# Nanobody contacts on a PTS EIIA type-4 domain

The site on this target, a PTS EIIA type-4 domain-containing protein from Erysipelotrichales, posed a problem of mixed chemistry. Nonpolar side chains lay beside loops rich in polar groups, so a binder had to cover the former without leaving the latter short of hydrogen bonds. All structures and binding effects described here came from computation rather than experiment.

Target sequence: MRRLVIASHERMAEGVKNTLDFITNSSFSVYAVNAYTTQIPLENQLQSVFEEFETEDEIVILTDMLTGSVNQACIPYRNDHVFLMTGFNIPAALEILLYPQDKKLSEKELLRIVETARAQLQLVVSTEELEDE

Starting nanobody (VHH): QVQLVESGGGLVQAGDSLRLSCAASGLTFSNYPIGWFRQAPGREREFVASILPGLEGSYGTDSVKGRFAISRDNAKNTMYLQMNSLKPEDTAVYYCAAIQRLSSGRVATYWGQGTQVTVSS

Backbone model:
């Protein structure tokens, strides 16, 4: 089963989870880890979430920032079924969730998702870029 | 049983348009994430476009942005993919899909059989 784990400083992860659940009518397995919002150490929060998962589960962890304690805490979880992506946007999360459930995710496919997600981060500018339709 | 049946594929010239249809039975499209995927020869199946229950409008991949439009007719329980300004690189088998979270908590993906789209230069 594919699981999306969102981990962030503060409640960003909860907000992203709520957004994805709203957009998808809660059709996917999404978890939020809100680091530094309680007395529970981040490592214990992560351990509690991963204890809910089956060995066969396919896990993608999305972290807020490349250079930060949240991402650092997630690095040891990486293996052949657990992937880590940082600095994500909603398009990246959606493409991971929408990737065929009966196909295995791979590093190759996740790198492709990163490239398409980067293209969605844009400054909204004038309409002079409209092409002939 | 859930069934998805695609239609509307064919052989066309670059710059042409096609409209694909996907009729569903056993599942109501308006309640679930629905969309189109494609698989070109020698490549993995890739996402094209979707309608998400909580999102007004549609979401689609960059490579087809502005050229393809997904829509649905809830009365007919049918989804469409309008493909305009077709390019040879759009050549693929196109699959419709629906995603349902079951009462067990498991996520099921239902696939159609696929329809071939071939764009010659």
């Amino acid at each position: 089963m594919r699981r999306l784990v969102i981990a962030s400083h503060e409640r960003m992860a909860e907000g992203v989870k709520n957004t994805l659940d709203f957009i998808t009518n809660s059709s996917f397995s999404v978890y939020a880890v809100n680091a530094y919002t309680t007395q529970i150490p981040l490592e214990n929060q992560l351990q509690s979430v991963f204890e809910e998962f089956e060995t066969e589960d396919e896990i993608v962890i999305l972290t807020d920032m490349l250079t930060g304690s949240v991402n650092q805490a997630c690095i040891p979880y990486r293996n052949d079924h657990v992937f880590l992506m940082t600095g994500f946007n909603i398009p990246a999360a959606l493409e991971i969730l929408l990737y065929p459930q009966d196909k295995k995710l791979s590093e190759k496919e996740l790198l492709r998702i990163v490239e398409t997600a980067r293209a969605q981060l844009q400054l909204v500018v004038s309409t002079e870029e409209l092409e002939d339709e | 049983q859930v069934q998805l049946v695609e239609s509307g594929g064919g052989l066309v010239q670059a710059g042409d348009s096609l409209r694909l249809s996907c009729a569903a039975s056993g599942l109501t499209f308006s309640n679930y994430p629905i969309g189109w995927f494609r698989q070109a020869p020698g490549r993995e199946r890739e996402f094209v476009a979707s309608i998400l229950p909580g999102l007004e409008g549609s979401y689609g991949t960059d490579s087809v942005k502005g050229r393809f439009a997904i829509s649905r007719d809830n009365a007919k329980n049918t989804m469409y993919l309008q493909m305009n300004s077709l390019k040879p690189e759009d050549t693929a088998v196109y699959y419709c899909a629906a995603i349902q979270r079951l009462s067990s908590g498991r996520v099921a993906t239902y696939w159609g059989q696929g329809t071939q789209v071939t764009v010659s230069s």

Each step mutated the best design so far. Residues are numbered sequentially along each chain, not by an antibody scheme.

## CDR3 and the target's Phe28

Step 1 changed the binder's Ile99 to Gly in CDR3, and the variant ranked far worse. Ile99 had rested against the target's Phe28, whereas the glycine variant could not be placed reliably on the target. Losing the side chain probably uncovered the aromatic ring and may also have loosened the loop.

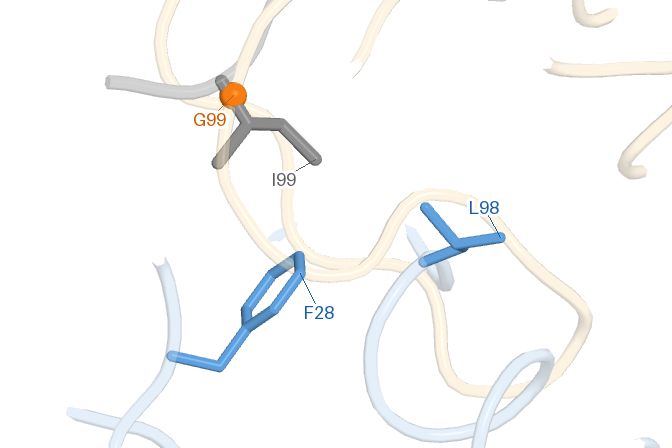
Ile99 to Gly, overlaid on the earlier pose, with the old side chain gray, the new residue orange, and target Phe28 and Leu98 blue. Only one of the repeated predictions is pictured each time, with dashes for its possible hydrogen bonds; the description keeps to bonds found in a majority of the models.

In step 2, Val107 to Ile in CDR3 left predicted binding about the same. Isoleucine kept valine's contacts with target Phe28 and Gln101 and also reached Met1. There appeared to be room for the extra carbon but little reward for it, so valine stayed.

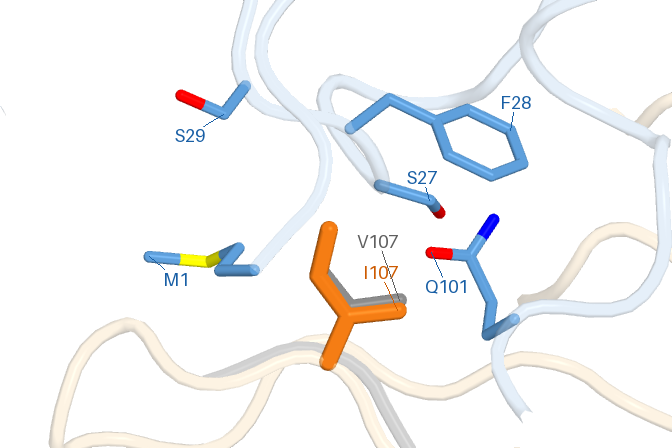
Val107 to Ile among target Met1, Phe28 and Gln101.

## CDR2 and CDR3 along the target's helices and adjoining loop

Step 3 paired Tyr59 to Leu in CDR2 with Ile99 to Val in CDR3, and came out ahead in the prediction. Tyr59 had lain against target Pro91 and Glu95, hydrogen-bonding to the latter, while Leu59 only grazed Leu94 and Leu98. Val99 still met target Phe28.

Elsewhere, binder Pro33 gained contact with target Phe28, and target Leu98 lost binder Phe47 as a partner but gained Leu52. The smaller side chains may have let the nonpolar surfaces settle together, though neither mutation could be credited alone. Both were carried forward.

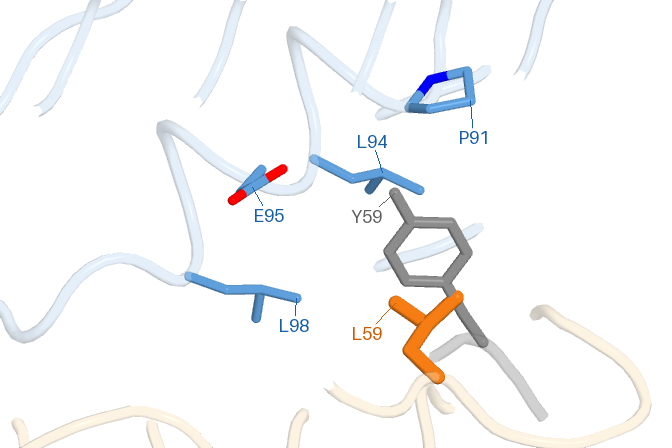
Tyr59 to Leu beside target Pro91, Leu94, Glu95 and Leu98.

Gly54 to Ser in CDR2, step 4, was predicted to diminish binding greatly. Glycine had formed a backbone-to-backbone hydrogen bond with target Ile23, and with serine no dependable binding arrangement emerged. Serine can in principle make the same bond, so the contacts left the loss unexplained.

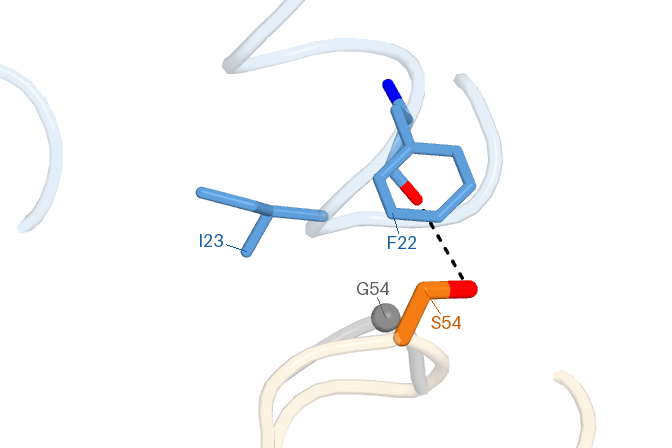
Gly54 to Ser near target Phe22 and Ile23.

Step 5 mutated the neighbouring Pro53 to Ser, which ranked far worse. Proline had sat against target Thr24 and Asn25, but the variant's position on the target was uncertain. The ring plausibly supplied both a contact surface and a backbone restraint for CDR2. Neither serine mutation was kept.

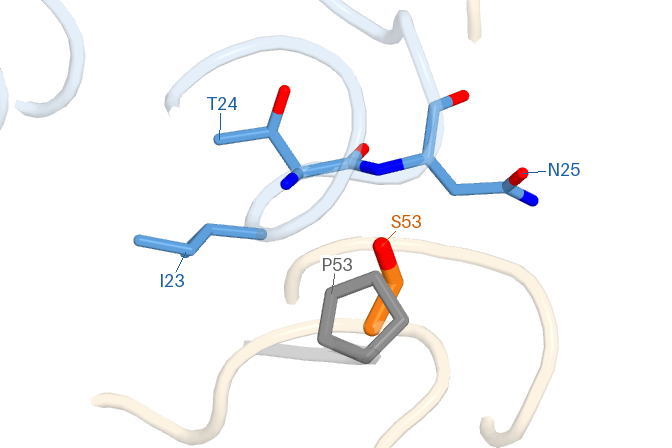
Pro53 to Ser, superimposed on the earlier pose, with target Ile23, Thr24 and Asn25.

## CDR1 and CDR3 around the target's Ser27

Step 6, Tyr32 to Phe in CDR1, ranked level with the best design so far and was not adopted. Either ring merely brushed target Ser27, suggesting that the tyrosine hydroxyl contributed little.

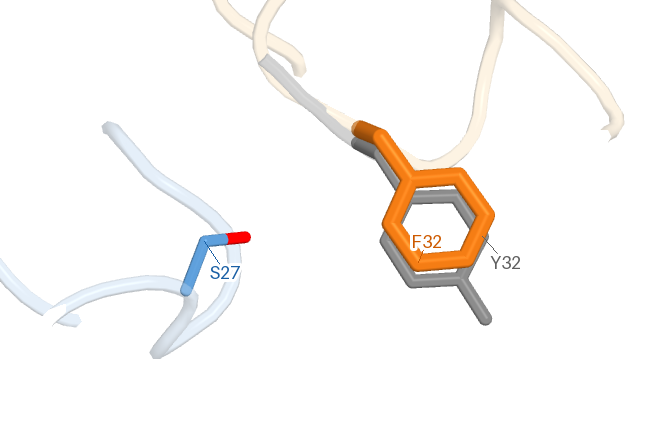
Tyr32 to Phe next to target Ser27.

Changing Gln100 to Arg in CDR3 made no clear difference to the prediction in step 7. Glutamine had no consistent partner on the target, and arginine only skimmed its Ser27. The added charge apparently found nothing useful to pair with, and glutamine remained.

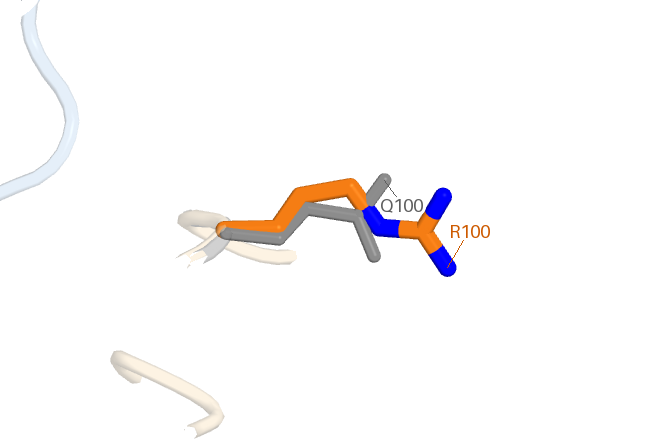
Gln100 to Arg, with no target residue near enough to be drawn.

Step 8 combined Pro33 to Thr in CDR1 with Val107 to Ile in CDR3, and fell far behind in the prediction. Pro33 had touched target Thr24, Ser27 and Phe28, and Val107 had also met Phe28. The double mutant gave no trustworthy complex and was dropped. Since Val107 to Ile alone had been tolerated in the starting design, losing the compact, rigid proline was the likelier cause, although that mutation was not tested separately.

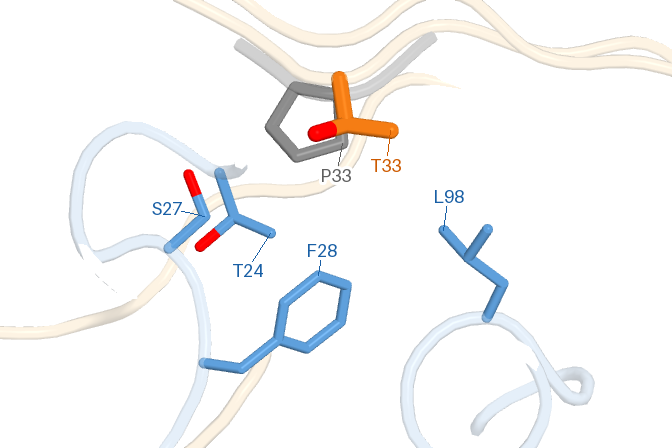
Pro33 to Thr, laid over the earlier pose, with target Thr24, Ser27, Phe28 and Leu98.

With Tyr32 to Asn in CDR1, the step 9 design was predicted to bind better. Asparagine, like tyrosine, made only glancing contact with target Ser27, and binder Thr109 lost its contact with target Gln101. These contacts did not account for the gain, which might have reflected an effect on the shape of CDR1. The variant became the best design so far.

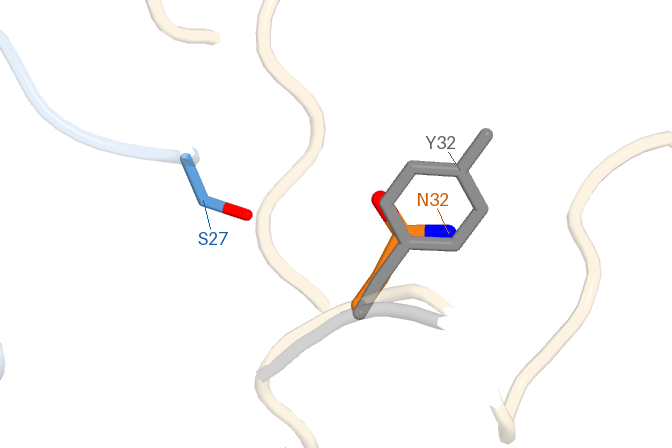
Tyr32 to Asn alongside target Ser27.

Step 10 changed Arg101 to Thr in CDR3 and ranked far worse. Arginine had stretched along target Ser27 and Ser29 and hydrogen-bonded to the backbone of Phe28. The threonine variant had no reliable placement, probably because a short, branched side chain could not span that loop. Arg101 was retained.

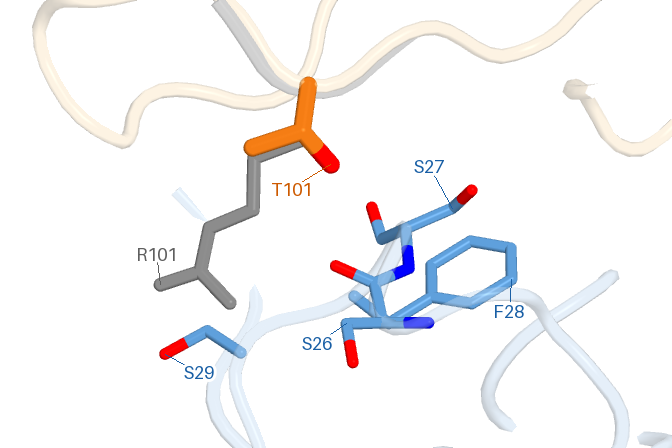
Arg101 to Thr, overlaid on the earlier pose, with target Ser26, Ser27, Phe28 and Ser29.

## CDR2 and CDR3 at the target's Ile23 and Phe28

In step 11, Gly54 to Phe in CDR2 came out about even in the prediction. Phenylalanine preserved the backbone hydrogen bond to target Ile23 and lay against Phe22, Ile23 and Asn25, while binder Leu55 also reached Ile23. A large side chain therefore fitted, which argued against simple crowding as the trouble with serine. The added contact brought no clear benefit, however, and the mutation was set aside.

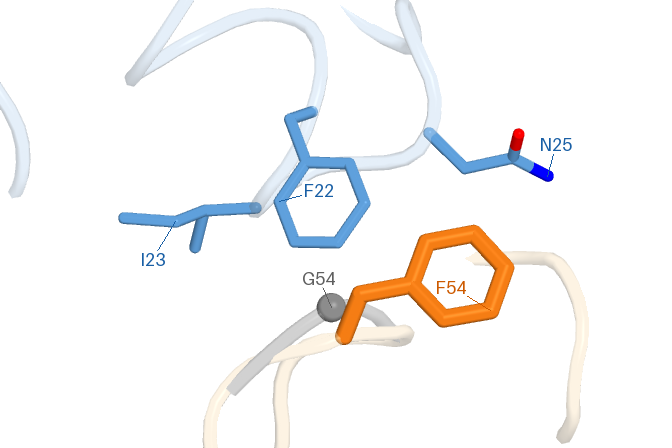
Gly54 to Phe with target Phe22, Ile23 and Asn25.

Val99 to Thr in CDR3, step 12, ranked about the same. Threonine, similar to valine in shape, maintained the contact with target Phe28. Binder Thr109 gained a hydrogen bond to the backbone of target Gln101, while binder Glu44 lost its salt bridge to target Lys103. These changes may have offset each other, and valine stayed.

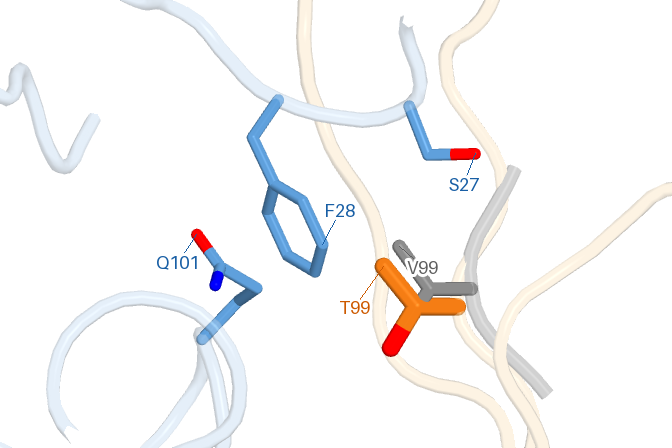
Val99 to Thr near target Ser27, Phe28 and Gln101.

Step 13, Gly54 to Arg in CDR2, was predicted to boost binding greatly. Arginine kept the backbone bond to target Ile23, leaned on Phe22 and Ile23, and added a hydrogen bond to Asn25. Binder Leu55 gained contact with target Ile23, and binder Thr109 both touched target Gln101 and hydrogen-bonded to its backbone.

Phenylalanine had covered much the same patch without a gain. Arginine's advantage may therefore have come from combining a long hydrocarbon stem, suited to the nonpolar helix residues, with a polar tip suited to asparagine. Arg54 was carried forward.

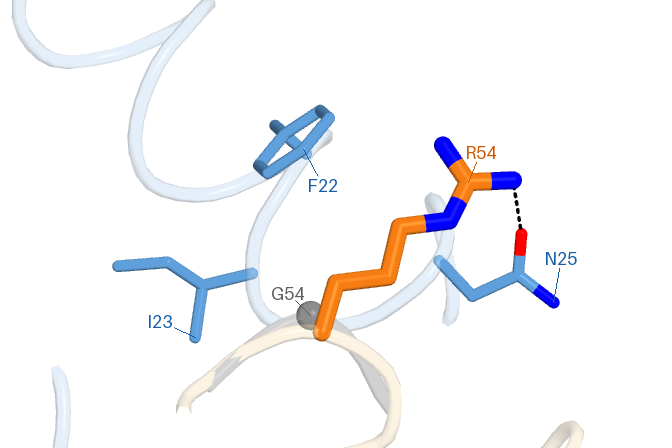
Gly54 to Arg beside target Phe22, Ile23 and Asn25.

Mutating Val107 to Asp in CDR3 put step 14 far behind in the prediction. Valine had nestled against target Phe28 and Gln101, and no convincing complex was obtained with aspartate. Stripping water from a carboxylate beside an aromatic ring was probably costly, consistent with the tolerance of nonpolar isoleucine here. Valine was kept.

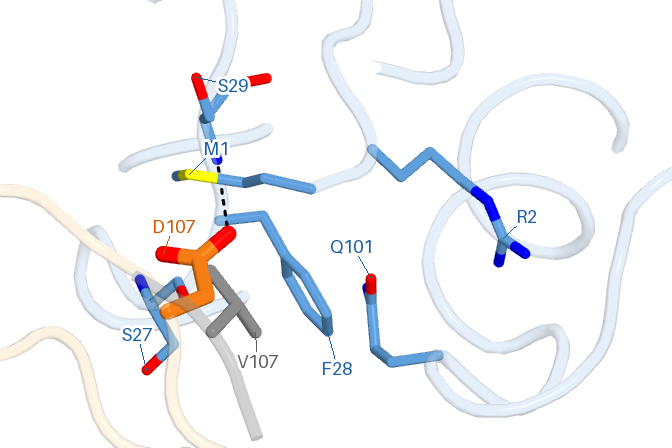
Val107 to Asp among target Met1, Arg2, Phe28 and Gln101.

Step 15 made two CDR2 mutations, Leu55 to Met and Leu59 to Asn, and the design was predicted to bind worse. Methionine touched target Ile23 as leucine had, but Asn59 gave up leucine's light contact with target Leu94 and Leu98. A polar residue may have suited that nonpolar patch poorly, though the two effects could not be separated. Neither mutation was adopted.

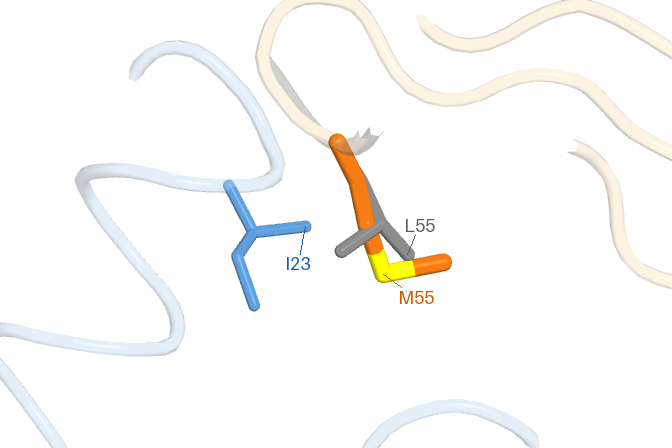
Leu55 to Met next to target Ile23.

## The interface as a whole

The best design overall came from step 13 and ranked far better than the start, with a confidently predicted interface. It carried Tyr32 to Asn, Gly54 to Arg, Tyr59 to Leu and Ile99 to Val.

Final sequence: QVQLVESGGGLVQAGDSLRLSCAASGLTFSNNPIGWFRQAPGREREFVASILPRLEGSLGTDSVKGRFAISRDNAKNTMYLQMNSLKPEDTAVYYCAAVQRLSSGRVATYWGQGTQVTVSS

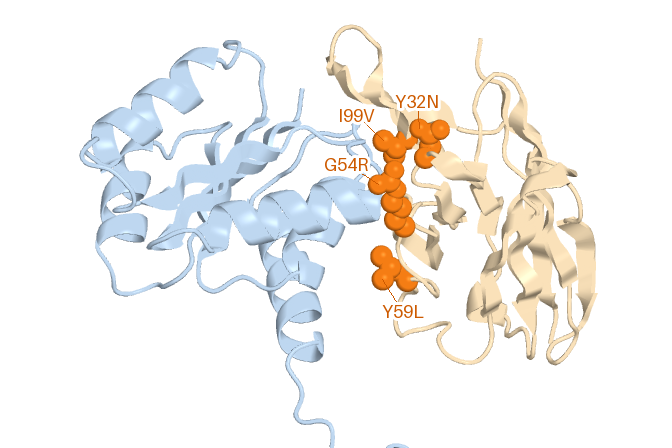
The final complex, with the target pale blue, the binder pale orange and the side chains that differ from the start as orange spheres.

The binder's framework also took part in the modelled interface, although it was never mutated. Its Phe37 and Trp111 met target Pro100, Trp111 hydrogen-bonded to target Asp102, and Glu44 paired with target Lys103 while lying near the like-charged Glu109.

Around target Phe28, the predictions favored compact, uncharged binder side chains: a branched residue at 99 (valine, with threonine comparable), valine or isoleucine at 107, and probably proline at 33. Along the target stretch from Phe22 to Ser29, they favored binder Pro53 together with arginines at 54 and 101, each able to lie against the surface and form a hydrogen bond. At the binder's periphery, asparagine was preferred at 32 for unclear reasons, while leucine at 59 had support only from paired mutations.

The predictions disfavored glycine at binder position 99, a negative charge at 107, serine at 53 or 54, and threonine at 101. Extra nonpolar contact alone earned little, and the largest predicted gain came where new packing was accompanied by new hydrogen bonds.